User: The target is Purine catabolism PurC-like domain-containing protein, from Microbacteriaceae.

Target sequence: MEAPMPATLSQLLAHPEFGLSAITPATVGDRDAPLSWAHSSELADPTPFLSPGQILLVTRVPEDVEPYVARLVTHGIAGLGFGTEVVCDGPPEALVEACTRGGLALFAVPYRTPFIAIARFVADRVAADAYARNI

Starting minibinder: SEKERRQMAYSILHLLAQAAKYRANESGGEEREFYREAEKKVRAMSDKVVRGEKLTEEEIELALKYLPILLQ

Predicted starting complex, target first:
């Protein structure tokens, strides 16, 4: 039994095929909130293209991380995934600190896990959950 | 709604661009060149959506061609 509940960050993080790693402690954000979609963006302010309940997947963030994180939190973003494809050790420490203080769950995405695979998984789970609950 | 359609278009195009980038990095020769060209084209489409510009029918068809290739 893999997923008796709606698509959530907890469910995504537990999925073994992706190799995701939580960076912020479990108390940061709400890992059990329902997910609606997974975006990827390199915009300094992606929020015009985001909606509450989404996760955002990135490989880089603006140098001034505090306002970036604050915008995501205000927009109701459920989590931020940082891809390590640039042979870096992980997200900048400033981003980890800002996410922890701001209440935004942060996780690492290994370089071999394409963002679109994560997005497809979330979309499939959202669709499957909606069908199961509406029968 | 129009806002939701624009939001989805950007999301899909940017995800395709990232997928093409990763595949180019894992490929060589002609295959790498194919994926680099795909990323370039899809990223240009994504930039148009950010600017509020409409995609041409040719661009839409090309994105639909790339979708099944990059989803694998």
């Amino acid at each position: 039994m893999e997923a008796p509940m709606p698509a959530t960050l907890s469910q995504l993080l537990a999925h073994p095929e992706f190799g995701l790693s939580a960076i912020t402690p479990a108390t940061v954000g709400d890992r059990d909130a329902p997910l609606s979609w997974a975006h990827s963006s390199e915009l300094a302010d992606p929020t015009p293209f985001l909606s509450p309940g989404q996760i955002l997947l990135v490989t880089r963030v603006p140098e001034d991380v505090e306002p970036y994180v604050a915008r995501l939190v205000t927009h109701g973003i459920a989590g931020l995934g940082f891809g390590t494809e640039v042979v870096c050790d992980g997200p900048p420490e400033a981003l980890v600190e800002a996410c922890t203080r701001g209440g935004l769950a942060l996780f690492a995405v290994p370089y071999r896990t394409p963002f679109i695979a994560i997005a497809r998984f979330v979309a499939d789970r959202v669709a499957a959950d909606a069908y199961a609950r509406n029968i | 709604s129009e806002k939701e359609r624009r939001q989805m278009a950007y999301s899909i195009l940017h995800l395709l661009a990232q997928a093409a980038k990763y595949r180019a990095n894992e490929s060589g020769g002609e295959e790498r060149e194919f994926y680099r060209e795909a990323e370039k084209k899809v990223r240009a489409m994504s930039d148009k959506v950010v600017r509020g510009e409409k995609l041409t029918e040719e661009e839409i068809e090309l994105a639909l061609k790339y979708l099944p290739i990059l989803l694998q």

All structures here are computed, so every effect on binding is a prediction rather than a measurement.

What does L71Q do to the starting design?

Advisor: It ranks worse. Leu71, in the binder's third helix, rests against the target's Ile116, and with glutamine the complex cannot be modelled reliably. A polar amide is probably a poor partner for that hydrophobic side chain.

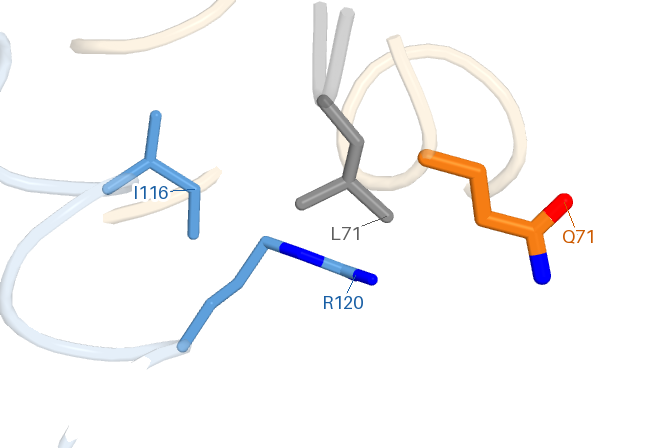
L71Q beside target Ile116 and Arg120, with the old side chain gray, the new one orange and target residues blue. Here and below, any dashes link polar atoms that lie close in one sampled model; some don't hold up in repeat predictions, and the text doesn't count them.

User: What about Y10F with L71I?

Advisor: Predicted binding is reduced, and the binder's placement is uncertain. Tyr10, in its first helix, hydrogen-bonds to target Ser41 and lies against Leu43 and Phe49. Phenylalanine lacks the hydroxyl, while isoleucine reshapes the side chain facing target Ile116. Either could be responsible.

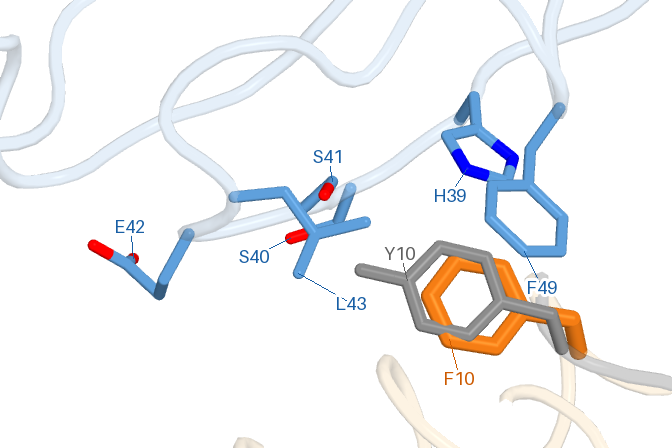
Y10F with target Ser41, Leu43 and Phe49.

User: And Y10I with L15I?

Advisor: This design is inferior by the score and has no dependable pose. The binder's Leu15 normally nestles among target Ser40, Phe115, Ile116 and Ala119. Isoleucine branches closer to the backbone and may fit there less well, but Tyr10 loses its ring and hydroxyl at the same time.

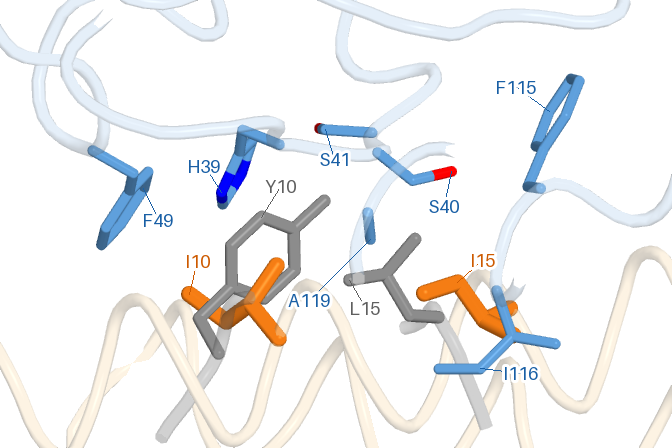
Y10I and L15I with target Ser41, Phe49, Phe115 and Ile116.

User: How does Y10F fare alongside A19G?

Advisor: It ranks far worse, with no trustworthy model of the complex. Besides the loss of the Tyr10 hydroxyl, glycine removes the binder methyl group that meets target Ile116 and may loosen the first helix.

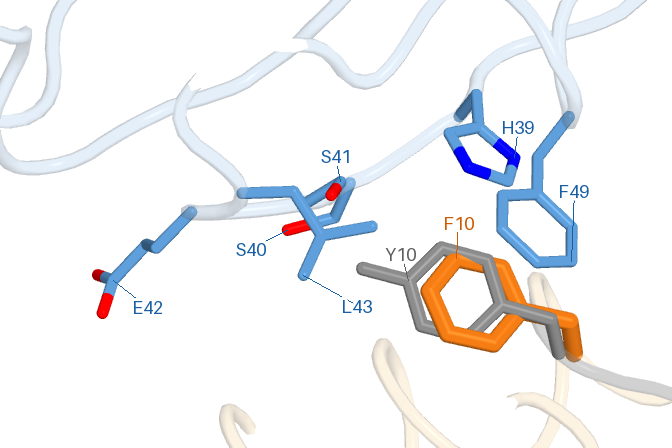
Y10F near target Ser41, Leu43 and Phe49.

User: What happens with Q7K and Y22M?

Advisor: Predicted binding is improved, and this becomes the parent. Like glutamine, the binder's Lys7 lies against target Phe49 and hydrogen-bonds to the Leu50 backbone, though the bond to Ser51 is absent here. Met22 takes over tyrosine's contact with target Pro114. Binder Gln18 loses its bond to target Glu42, and Ala19 its contact with Ile116, so the contacts do not explain the gain.

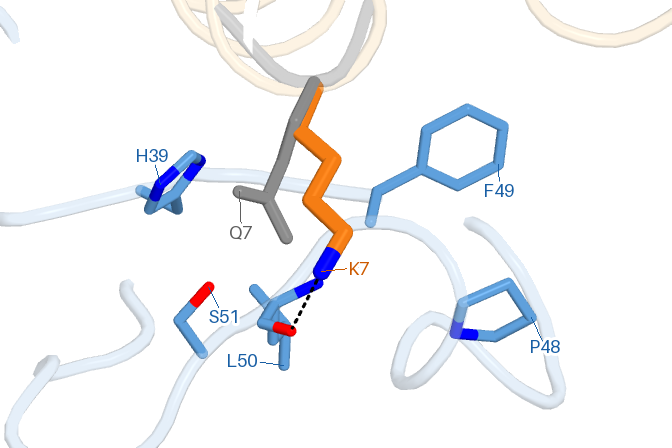
Q7K with target Phe49, Leu50 and Ser51.

User: On that parent, what do L15M and R43K do?

Advisor: They are predicted to weaken binding. Met15 reaches the same target residues as leucine, but Lys43, in the binder's second helix, fails to keep arginine's salt bridge with target Glu42. The binder's His14 also loses its hydrogen bonds to target Ser40. Lysine's shorter reach may matter, although methionine could contribute.

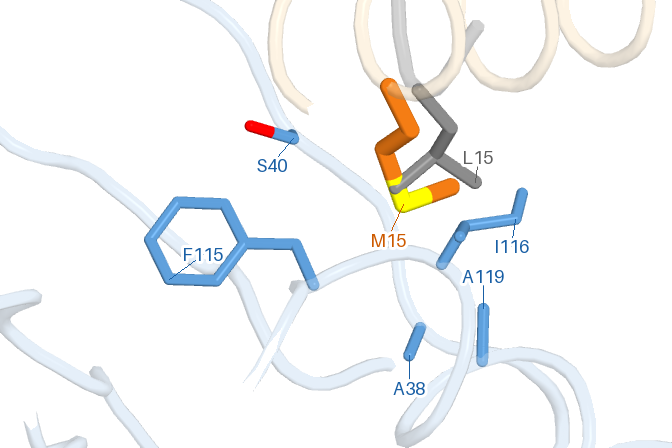
L15M among target Ser40, Phe115, Ile116 and Ala119.

User: What about M8I with V49P?

Advisor: The design is expected to be a much weaker binder, and its position is unresolved. The binder's Met8 leans on target Trp37, while its Val49 only grazes target Phe49. Proline could disrupt the second helix, and isoleucine may fit the tryptophan less well.

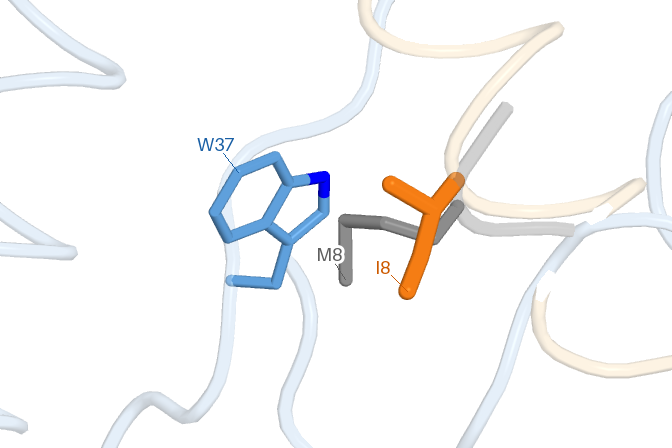
M8I beside target Trp37.

User: And K7M with R43L?

Advisor: Predicted binding is greatly reduced, leaving no reliable pose. Methionine cannot supply Lys7's hydrogen bond to the target's Leu50 backbone, and leucine cannot replace Arg43's salt bridge with target Glu42. Both polar links plausibly help position the binder.

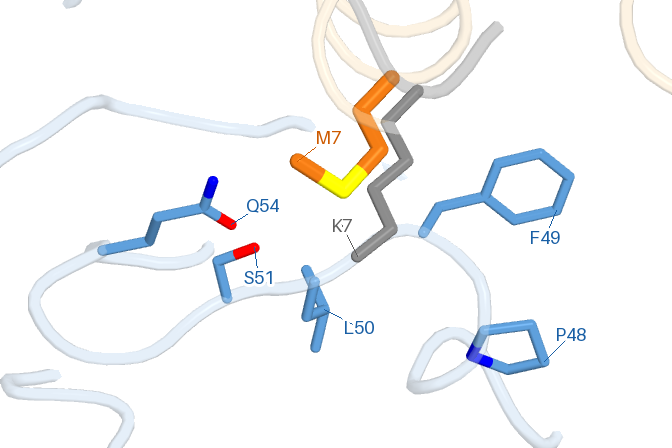
K7M with target Phe49, Leu50 and Ser51.

User: How about L15I with V49F?

Advisor: This ranks far worse than the parent, and the binding geometry is uncertain. Isoleucine again alters the shape facing target Phe115, Ile116 and Ala119. A bulky ring at binder position 49, where valine only skimmed the target, could also crowd its neighbours.

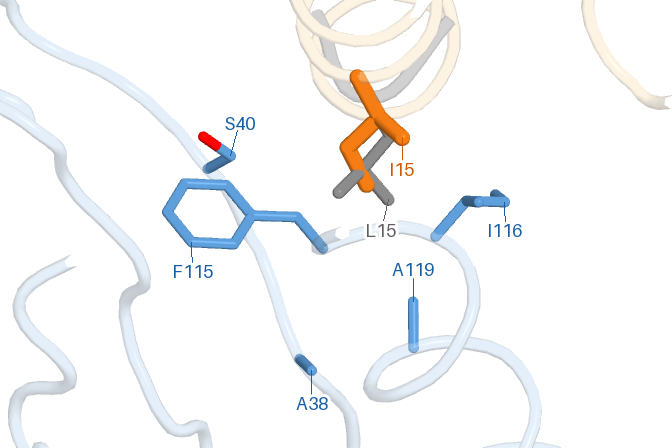
L15I among target Phe115, Ile116 and Ala119.

User: What do V42S and L70F give?

Advisor: The pair is superior by the score and is carried forward as the parent. Binder position 42 has no lasting target contact as valine or serine, and Phe70 only brushes target Ile116, as leucine did. However, the backbone of neighbouring Leu71 gains a hydrogen bond to target Arg120. The benefit may be indirect, through how the third helix sits, and neither change can be credited alone.

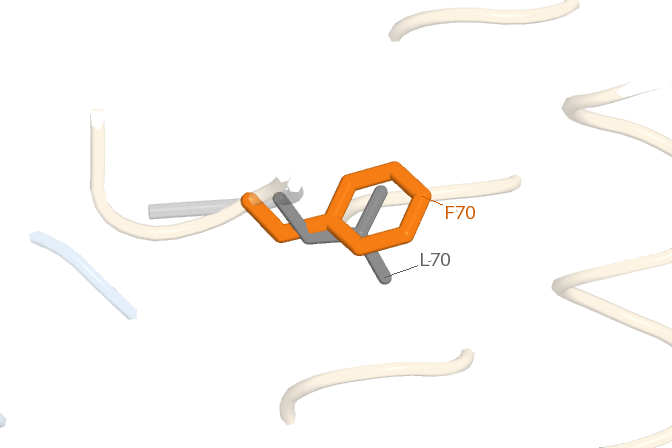
L70F, with no target residue close enough to be drawn.

User: What does K3E do?

Advisor: Predicted binding is essentially unchanged, so the parent stays. Neither residue at binder position 3 engages the target consistently, which may be why reversing the charge is tolerated. Lys7's hydrogen bond to target Ser51, present in this parent, disappears without evident cost.

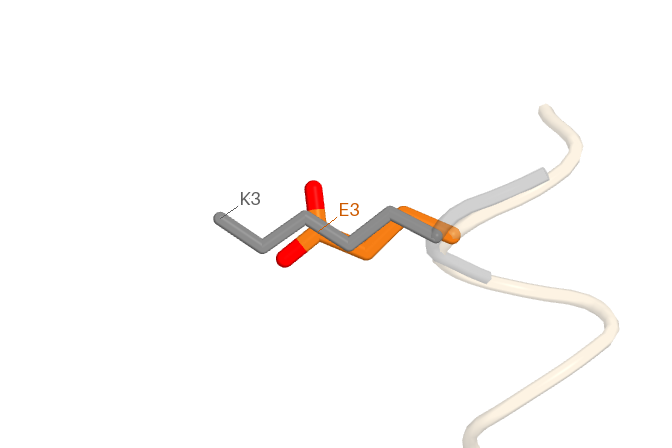
K3E, with no target residue near enough to be shown.

User: And L15V with L71Y?

Advisor: They are predicted to weaken binding sharply, and no convincing pose emerges. Valine has less reach than Leu15 toward target Phe115, Ile116 and Ala119. Tyrosine may be too bulky where the binder's Leu71 meets target Ile116 and Arg120.

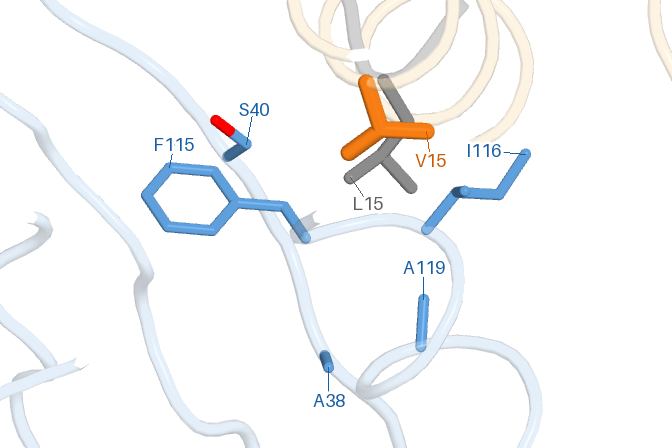
L15V with target Phe115, Ile116 and Ala119.

User: What about Y10Q alone?

Advisor: It ranks about level with the parent, which is kept. Gln10 still touches target Phe49 but gives up Ser41 and Leu43, hydrogen-bonding instead to His39 and the Ser40 backbone. Binder Ser11 trades its bonds to target Trp37 and His39 for one to that backbone, while His14 loses its own bond there. The ring appears dispensable when another polar network can form.

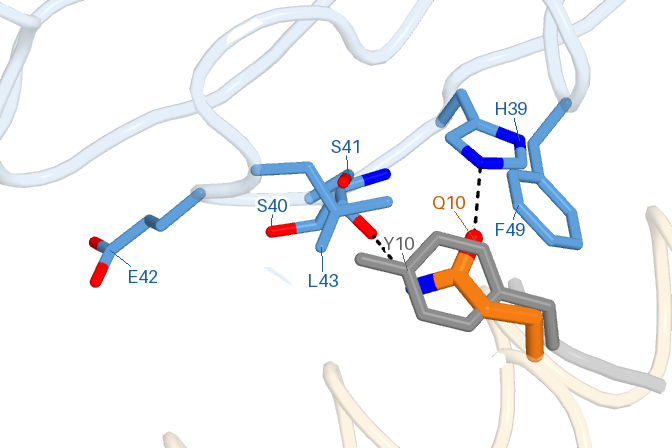
Y10Q with target His39, Ser40, Ser41 and Phe49.

User: How does F70A fare?

Advisor: It ranks far worse. Ala70 actually sits more closely against target Ile116, and binder His14 gains a bond to the target's Glu42 backbone. But the binder's Leu71 loses its packing with Ile116 and Arg120, and Leu15 pulls away from Ala119. Phe70's bulk probably holds these leucines in place, despite hardly touching the target itself.

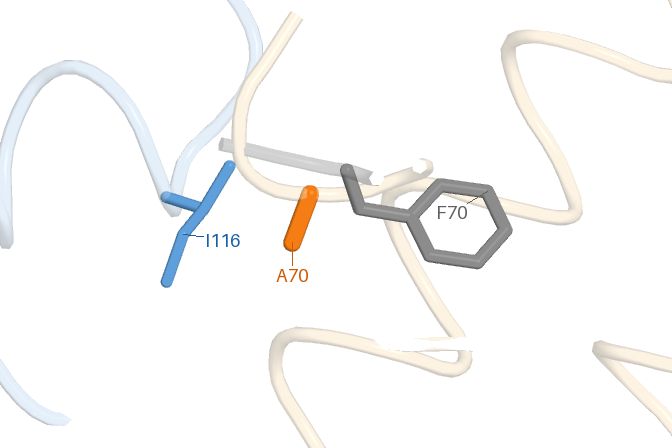
F70A beside target Ile116.

User: What happens with L15P and F70Y?

Advisor: The design is far inferior by the score, with no reliable placement. Proline removes Leu15's reach toward target Phe115 and Ile116 and probably distorts the first helix. That makes the added hydroxyl at binder position 70 impossible to judge separately.

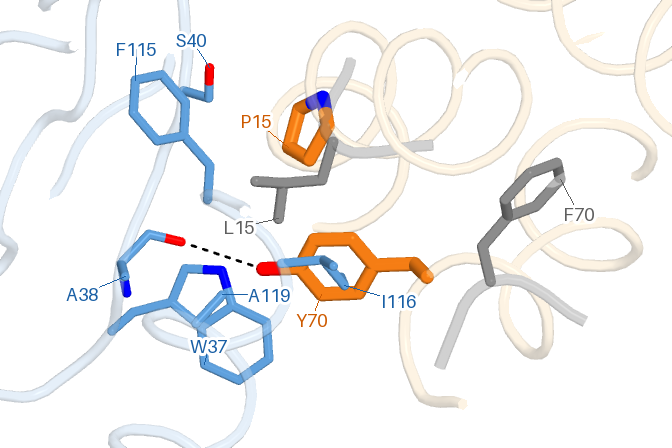
L15P near target Phe115, Ile116 and Ala119.

User: And K7R with R43E?

Advisor: Predicted binding is strongly reduced. The binder's Arg7 keeps the contacts with target Phe49 and Ser51 and adds a hydrogen bond to the Pro48 backbone. Its Glu43, however, loses the salt bridge and may repel target Glu42, while its His14 loses the bond to the Ser40 backbone. Charge reversal is the likelier cause, though it is not isolated.

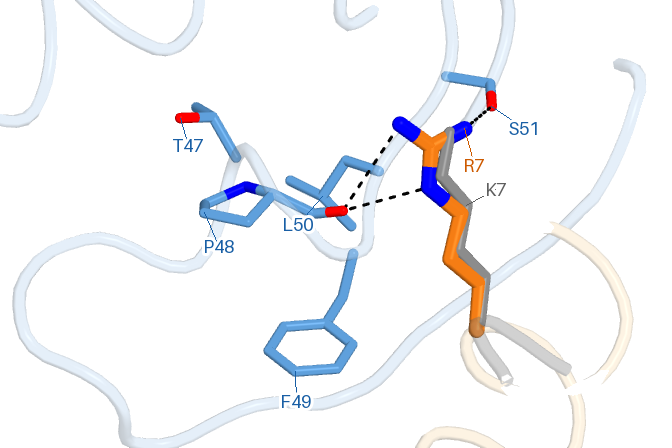
K7R with target Pro48, Phe49 and Ser51.

User: What does H14M do?

Advisor: It is expected to make a stronger binder and becomes the parent. The binder's His14 hydrogen-bonded to target Ser40 and touched Ser41 and Glu42. Met14 lies against Ser40 and Glu42 without those bonds, and binder Val50 loses contact with target Leu43. The contacts alone do not explain the gain; methionine may favor the helix or cost less to bury than a polar ring.

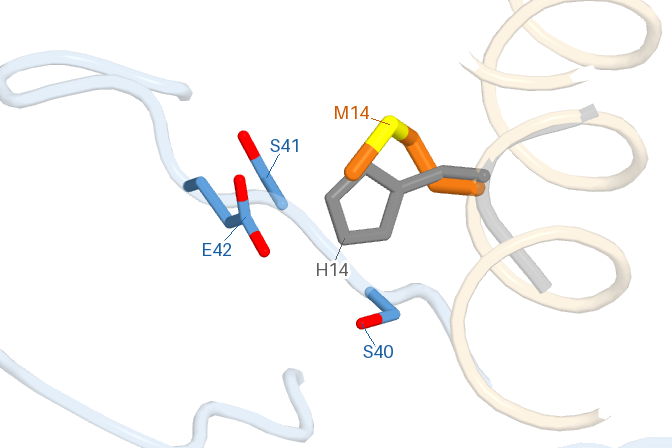
H14M with target Ser40, Ser41 and Glu42.

User: Which design is best overall, and what does this target want?

Advisor: The best carries Q7K, H14M, Y22M, V42S and L70F. It ranks far better than the start, and its interface is modelled with confidence.

Final sequence: SEKERRKMAYSILMLLAQAAKMRANESGGEEREFYREAEKKSRAMSDKVVRGEKLTEEEIELALKYLPIFLQ

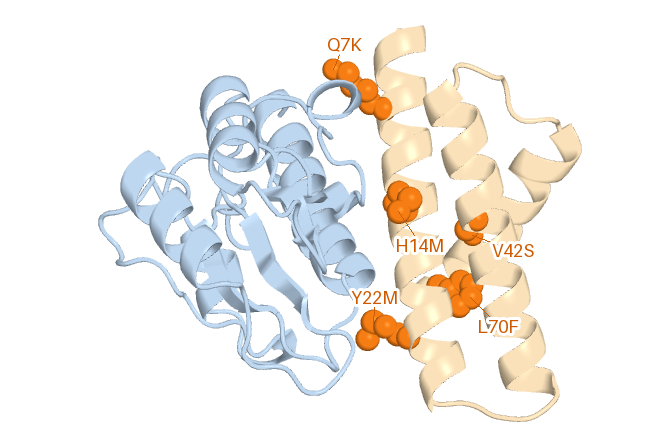
The final complex, with the target pale blue, the binder pale orange and side chains that differ from the start as orange spheres.

The predictions favor a first helix that offers hydrophobic side chains along the target surface: Met8 against Trp37, Met14 against Ser40 and Glu42, Leu15 against Phe115, Ile116 and Ala119, and Met22 against Arg112 and Pro114. Every design replacing Leu15 ranks worse, though each has a second change. From the third helix, Leu71 covers target Ile116 and Arg120, apparently supported by a bulky Phe70.

Around this packing, the models favor well-placed polar groups. Binder position 7 suits a long hydrogen-bond donor that lies along target Phe49, and position 10 accepts tyrosine or glutamine, both able to touch Phe49 and form hydrogen bonds. Ser11 bonds to target Trp37 and His39, and Gln18 to the Phe115 backbone. Lys21 pairs with target Glu85, and Arg43 with target Glu42.

The clearest things to avoid, by these predictions, are a polar amide at binder position 71 and a small side chain at 70. The paired changes also argue, less directly, against replacing Arg43, putting β-branched residues at 15, or introducing proline or glycine into the helices.